How does a binder grip a surface that is partly greasy, partly charged and partly bare backbone? This site, on a putative quinol monooxygenase from Microbacteriaceae, runs from a helix bearing arginine and isoleucine into a loop bearing methionine and proline. Its nonpolar groups invite burial, while its polar groups need partners if water is displaced.

The target sequence: MTYLLINKLTTQPGKRDEVTQILLTSGAAFDDQEACLMSLVSHDTNEDDVVWVQDVWTDRAAHERAMADPRMQEYVRAAIPLLAGMPEQHEIVVAGGKIPFDLG

Our starting minibinder: GLSEEGLEASLEYLARLAAADPERAEAVFQQQFRLNRDDPEFANQQWQVFRAALIIVESKSPEAKRQAAERLREVLGNLPEGFADRILEALREN

Folding the sequences together gives this model.
């Protein structure tokens, strides 16, 4: 099953750019990871302290392994102090669409 | 749900682990976060304990540590008096 993870992160005031950089740096560190099909970091158009992260994974276990990687854990620990609250996470299955990857 | 004593034990364990071994604490936290999606209050308490641990153990800013401690007291305010202070003392012993 191809999974799309949608995360809404609300940052401390003035910390959106720093959180964005952490997220982009962690994504680039894993660019050759075949199980991550797409990763987008987006700024909310209306809320200055909101970042959206959308990741597509070939399967849930691959995502869990990536989150357990000590290198990824360092980025997560760096970001958490800069957040205002617990991220809102939605996990959904990709049914299709105009996409830059093949459904498995 | 969890008994009040079971909830307190889980939060204290996470705090002590985060102070001693942040990588292991993060792995435990992530697993628990997914397992506790049906209990959002407890998930938020775990998240806030872990956040406070990262700030209090690693930050060089006394103001950041003070704010984290205040936030943790607010989040744990529905637990018996003194519990949040016990968590904070455990974090500062690192």
């Amino acid at each position: 099953m191809t999974y799309l993870l949608i995360n809404k992160l609300t940052t401390q005031p003035g910390k959106r750019d720093e959180v964005t950089q952490i997220l982009l740096t962690s994504g680039a560190a894993f660019d050759d990871q075949e199980a991550c099909l797409m990763s987008l970091v987006s700024h909310d158009t209306n809320e200055d302290d909101v970042v959206w992260v959308q990741d597509v994974w070939t399967d849930r276990a691959a995502h869990e392994r990536a989150m357990a990687d000590p290198r990824m854990q360092e980025y997560v620990r760096a970001a958490i102090p800069l957040l205002a609250g617990m991220p809102e996470q939605h996990e959904i299955v990709v049914a299709g669409g105009k996409i830059p990857f093949d459904l498995g | 749900g969890l008994s009040e004593e079971g909830l307190e034990a889980s939060l204290e364990y996470l705090a002590r682990l985060a102070a001693a071994d942040p990588e292991r604490a993060e792995a435990v936290f992530q697993q628990q976060f997914r397992l506790n999606r049906d209990d959002p209050e407890f998930a938020n308490q775990q998240w806030q304990v872990f956040r406070a641990a990262l700030i209090i153990v690693e930050s060089k800013s006394p103001e950041a540590k003070r704010q984290a401690a205040e936030r943790l007291r607010e989040v744990l305010g529905n637990l018996p008096e003194g519990f949040a202070d016990r968590i904070l003392e455990a974090l500062r012993e690192n």

Every structure and every rise or fall in binding here is computed, and none is confirmed by measurement. Each variant makes swaps in the parent sequence, the best binder so far, and is compared with it. Swaps carry forward only when the variant becomes the new parent.

## Positions 47 and 51

Binder W47 lies against target I80, L83, G85, M86 and P87, while binder R51 hydrogen-bonds to the backbone of target P81 and L83. Are W to K at position 47 and R to E at position 51 likely to hurt the interaction?

Yes, the predicted loss is large, and no reliable binding arrangement emerges. Either swap could be responsible.

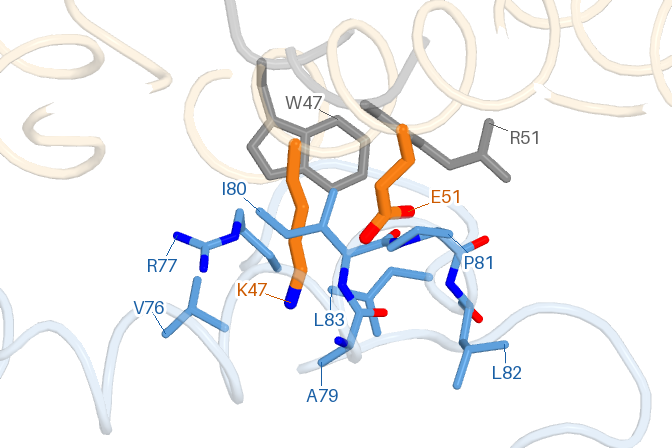
W to K at position 47 and R to E at position 51, overlaid on the parent's pose near target I80, P81 and L83, with old side chains gray, new ones orange and target residues blue. In every panel, a dashed line is a polar contact in that particular model; the description keeps to bonds found in a majority of the models.

## Position 33

Binder F33 rests on target M86. Suppose we swap F to Q at position 33: is binding predicted to drop?

No, it is predicted to rise, and this becomes the parent sequence. Q33 only grazes target M86, while binder F29 gains contact with target I80. Removing the ring may let the helix settle differently.

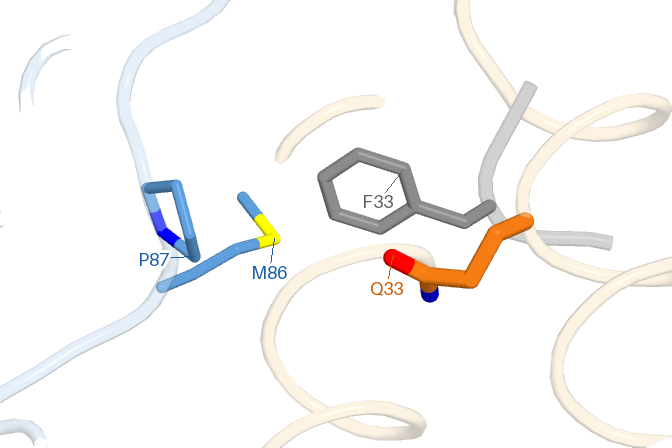
F to Q at position 33, beside target M86 and P87.

## Tyrosine at 47

Binder W47 spans target I80 and the following loop. Does W to Y at position 47 reduce predicted binding?

Yes, greatly. Y47 hydrogen-bonds to the backbone of target I80 but misses target L83 and P87, and binder R37 loses its salt bridge. The smaller ring probably covers too little surface.

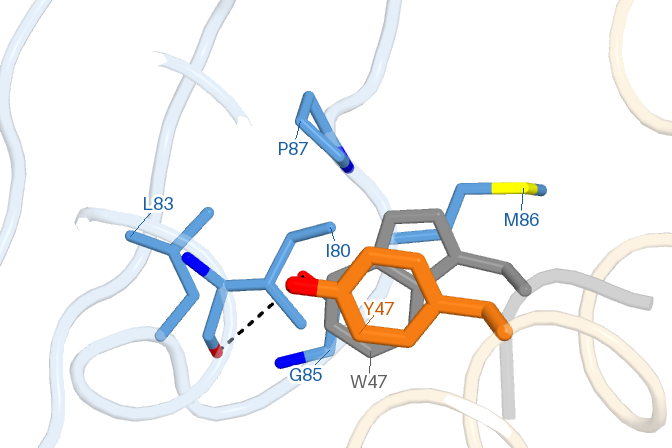
W to Y at position 47, with target I80, L83, M86 and P87.

## Position 37

Binder R37, in a loop, forms a salt bridge with target E91 and sits near the like-charged target R60. Is modelled binding better with R to I at position 37?

No, worse. I37 finds no lasting contact, and binder F29 leaves target I80. Isoleucine seems to give up the charge pairing without supplying anything in return.

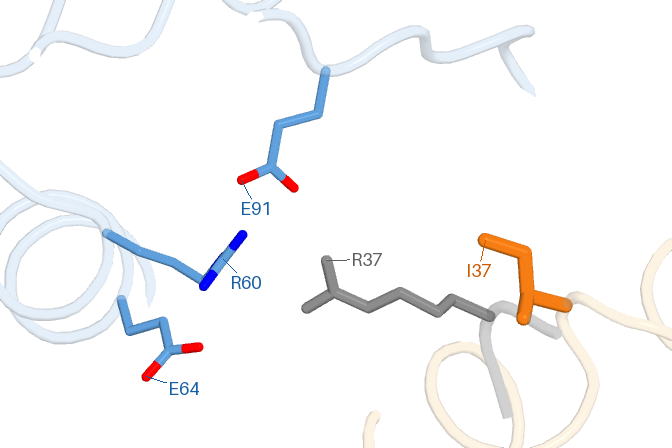
R to I at position 37, with target R60, E64 and E91.

## Valine at 47

Binder W47 spreads its two rings across the target loop. Would you expect W to V at position 47 to hurt?

It does, severely, in the prediction, which cannot place the binder with confidence. Valine is presumably much too small to span this patch.

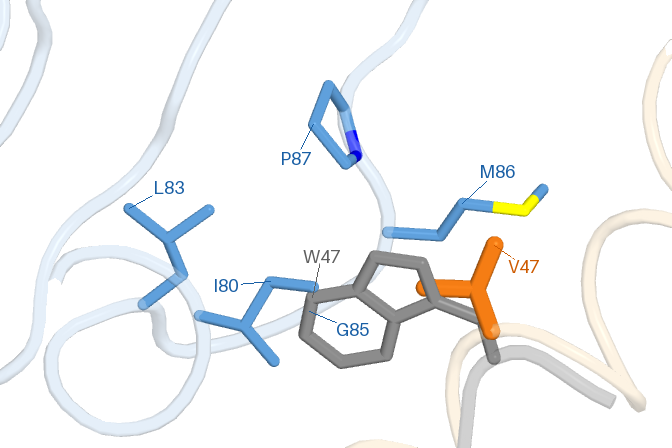
W to V at position 47, overlaid on the parent's pose near target I80, M86 and P87.

## Position 51

Binder R51 hydrogen-bonds to the backbone of target I80, P81 and L83. If we introduce R to F at position 51, is binding predicted to drop?

Yes, steeply, and the docking becomes uncertain. A likely reason is that phenylalanine's ring cannot donate those hydrogen bonds.

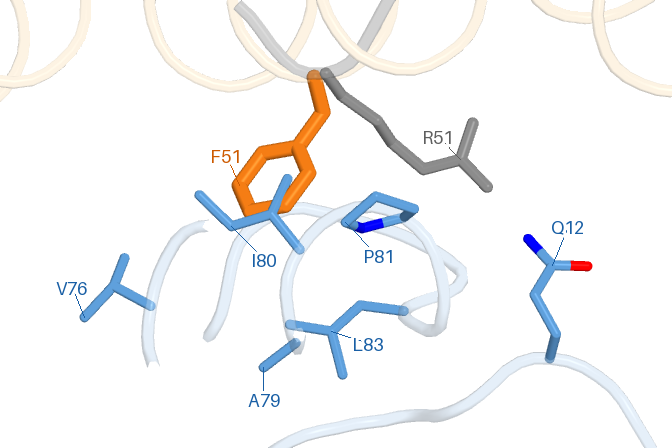
R to F at position 51, overlaid on the parent's pose near target I80, P81 and L83.

## Position 26

Binder E26 touches target Q73 and V76 and forms a salt bridge with target R77. Does E to R at position 26 reduce computed binding?

Yes, sharply, leaving no dependable model of the complex. The new positive charge probably repels target R77.

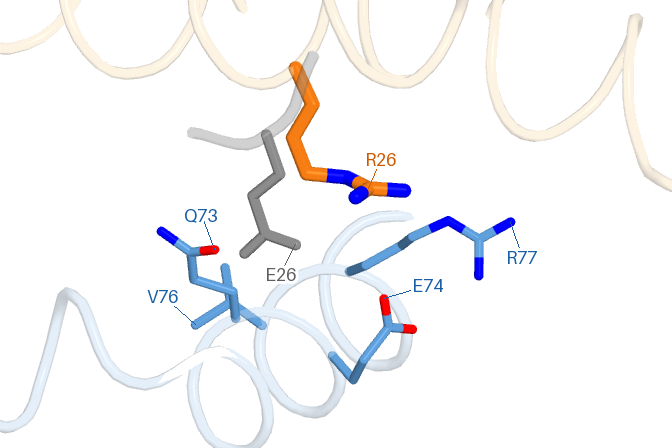
E to R at position 26, with target Q73, V76 and R77.

## Position 34

Binder R34 leans on target E64. Is predicted binding better with R to A at position 34?

No, worse. A34 keeps no stable contact, suggesting that arginine's reach, and perhaps its charge, is useful beside this acid.

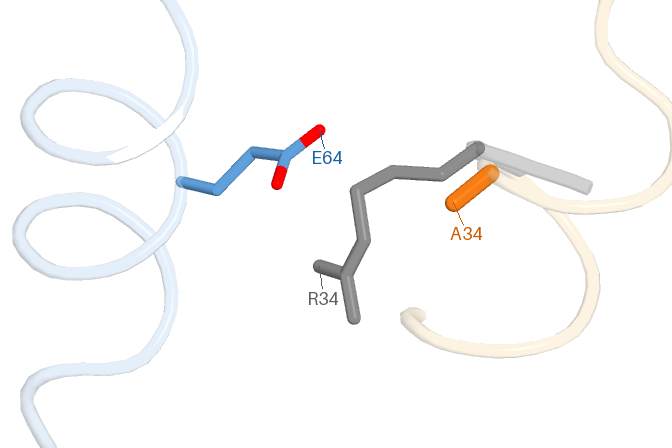
R to A at position 34, beside target E64.

## Leucine at 55

Binder I55 sits against target P81. Is I to L at position 55 likely to hurt?

Yes, predicted binding weakens. L55 still meets the proline, although binder E26 loses target Q73. The contacts offer no clear explanation.

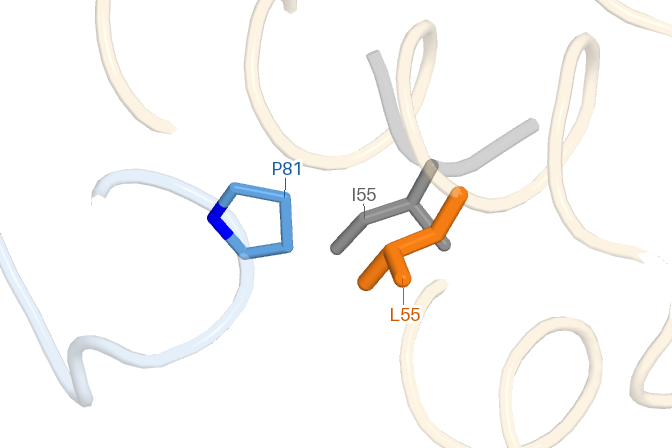
I to L at position 55, beside target P81.

## Methionine at 55

Start again from binder I55 on target P81, and assume I to M at position 55. Is binding predicted to fall?

Yes, a long way, with no trustworthy placement. Since leucine also falls short, isoleucine's branching close to the backbone may matter beyond its greasiness.

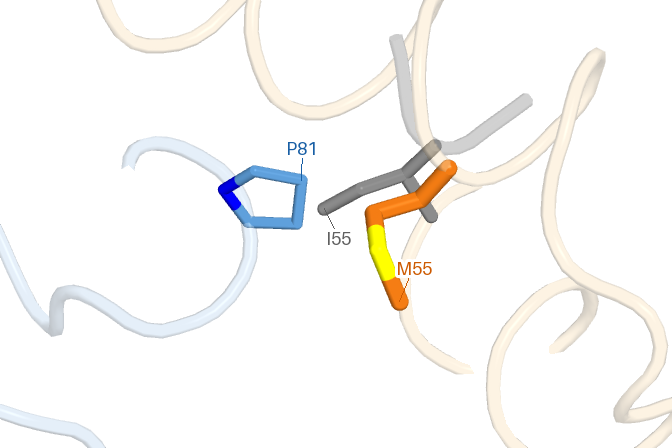
I to M at position 55, beside target P81.

## Positions 29 and 71

Binder F29 contacts target I80, and binder R71 just brushes target A84. Do F to V at position 29 and R to L at position 71 reduce predicted binding?

Yes, heavily, and no convincing complex forms. Losing the ring is a plausible cause, but the two swaps cannot be separated.

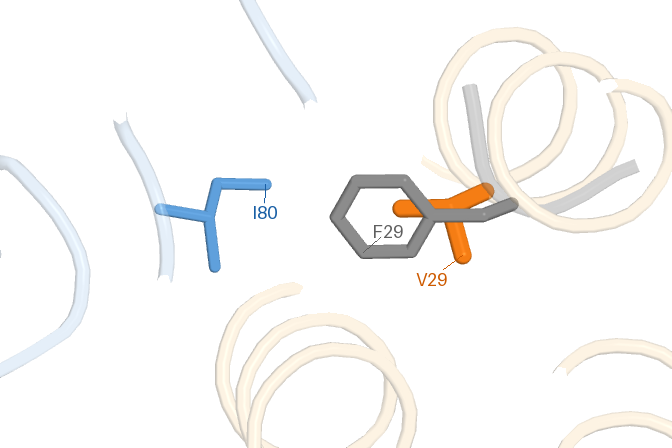
F to V at position 29, overlaid on the parent's pose near target I80.

## Position 50

Binder F50 presses against target R77 and I80. Is computed binding better with F to L at position 50?

No, worse. L50 scarcely reaches target I80. Binder E23 replaces E26 in packing against target R77, while binder F29 loses its contact and binder R37 its salt bridge. Leucine probably underfills the space.

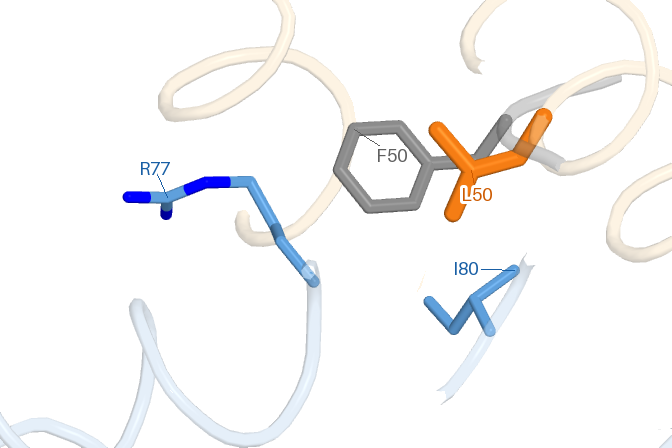
F to L at position 50, with target R77 and I80.

## Positions 26 and 36

Binder E26 pairs with target R77, while binder N36 has no regular target contact. Are E to V at position 26 and N to L at position 36 likely to hurt?

No, they are predicted to help, and both enter the parent sequence. V26 retains packing against target Q73, V76 and R77, while L36 finds no steady partner. Binder E58 now forms a salt bridge with target R77, and binder Q30 hydrogen-bonds to target Q73, though the bridge to target E91 goes. The new pairings may explain the gain, but neither swap can be credited alone.

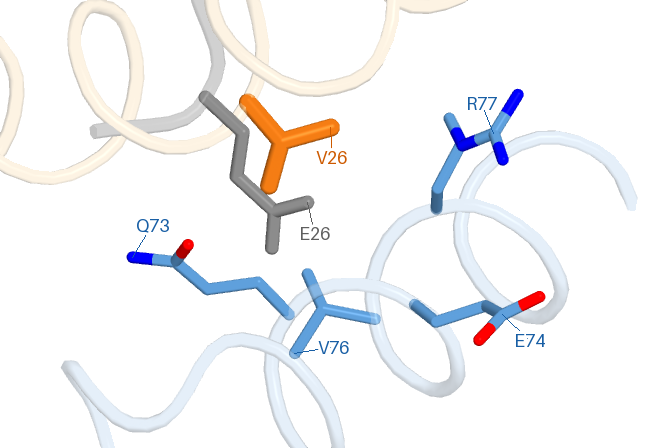
E to V at position 26, with target Q73, V76 and R77.

## Positions 26 and 51

Binder V26 meets the target helix, and binder R51 bonds to three target backbone positions. Assume V to L at position 26 and R to N at position 51. Is binding predicted to drop?

Yes, greatly. L26 keeps the same partners, but N51 loses target P81 while still bonding to target I80 and L83. Binder W47 trades target I80 for A84. Asparagine's shorter reach may be responsible, though leucine could contribute.

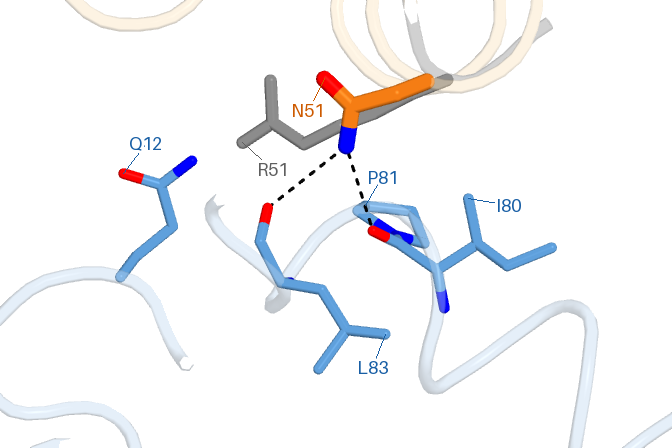
R to N at position 51, with target I80, P81 and L83.

## Positions 50 and 58

Binder F50 covers target I80, and binder E58 pairs with target R77. Do F to K at position 50 and E to K at position 58 reduce modelled binding?

Yes, drastically, and the binder's placement is unresolved. Charge against isoleucine and repulsion from arginine are both plausible causes.

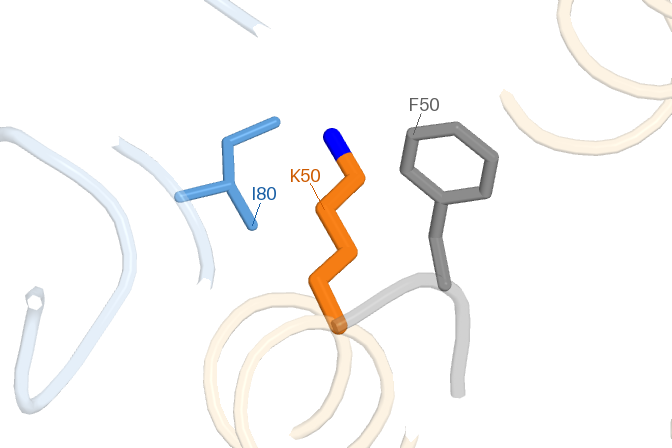
F to K at position 50, overlaid on the parent's pose near target I80.

## Positions 32 and 44

Binder Q32 has no consistent target contact, and binder N44 skims target M86. Is predicted binding better with Q to L at position 32 and N to Q at position 44?

No, far worse. Both new residues touch target M86, and Q44 bonds to its backbone, but binder V26, F29 and Q30 lose target R77, I80 and Q73, respectively. Together the swaps may favor the target's loop at its helix's expense.

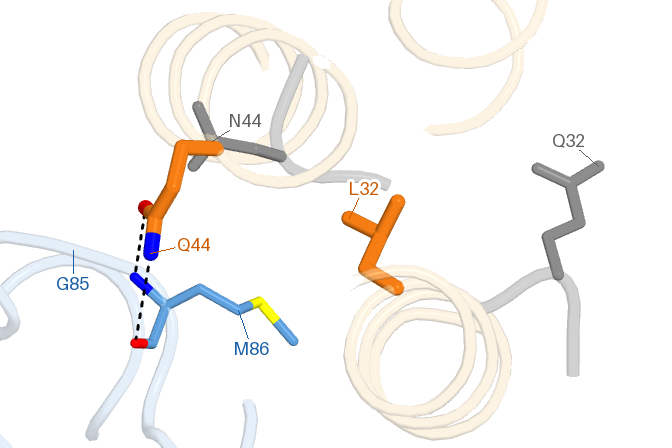
Q to L at position 32 and N to Q at position 44, with target G85 and M86.

## Position 43

Binder A43 nestles against target M86. Is A to G at position 43 likely to hurt?

Yes, the computed loss is large. G43 hardly meets the methionine, and binder F29, Q30 and L54 lose contacts, although binder E23 and Q48 gain some. Glycine removes a methyl group and may also loosen the helix.

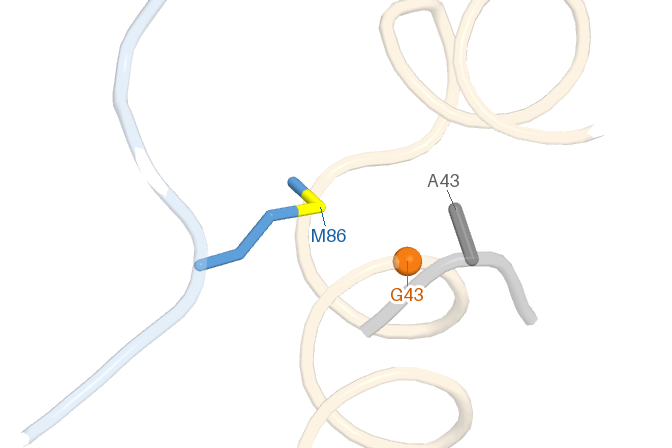
A to G at position 43, beside target M86.

## Position 58

Binder E58 holds a salt bridge with target R77. Given E to M at position 58, is binding predicted to drop?

Yes, it drops. M58 touches the arginine but cannot balance its charge, the likely cost, and binder Q30 loses its hydrogen bond to target Q73.

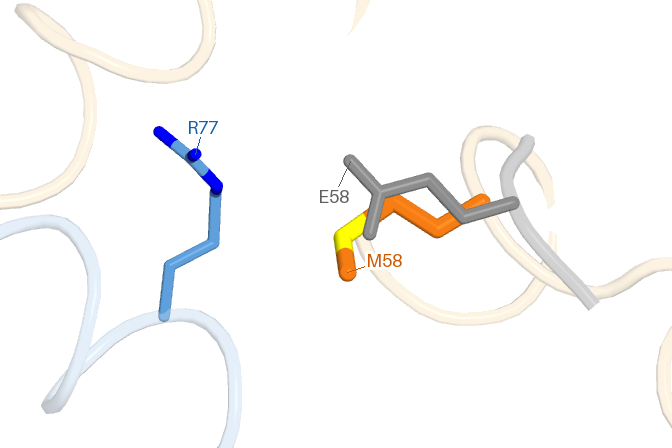
E to M at position 58, beside target R77.

## What the target wants

The best design carries F to Q at position 33, E to V at position 26 and N to L at position 36. It is predicted to bind far better than the start, with a confidently modelled interface.

Its sequence: GLSEEGLEASLEYLARLAAADPERAVAVFQQQQRLLRDDPEFANQQWQVFRAALIIVESKSPEAKRQAAERLREVLGNLPEGFADRILEALREN

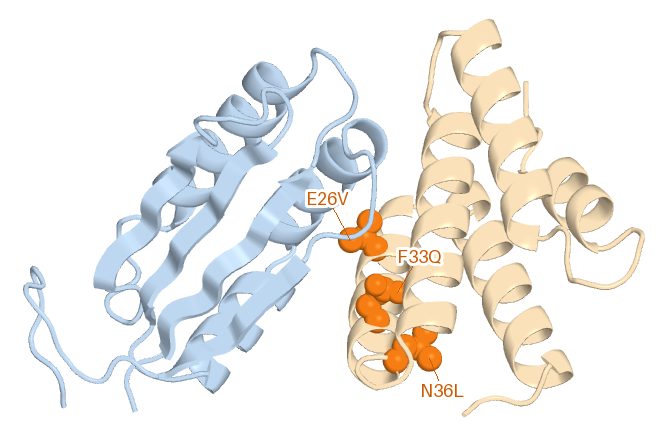
The whole final complex, with the target pale blue, the binder pale orange and side chains that differ from the start as orange spheres.

The predictions favor broad nonpolar cover from the binder's third helix: tryptophan at 47 across the target loop, phenylalanine at 50 on target I80, isoleucine at 55 on target P81 and alanine at 43 on target M86. Binder F29 and L54 add packing, though neither is tested alone. For polar partners, they favor arginine at 51 for the target backbone and glutamate at 58 for target R77, with valine accepted at 26 and binder Q30 bonding to target Q73. Binder R34 and R37 are also preferred to the replacements tried.

They disfavor smaller side chains at 43, 47 and 50, reshaping position 55, and positive charge facing target R77. More contact with target M86 is no sure benefit: the predictions prefer a lightly touching glutamine at 33 to a well-packed phenylalanine.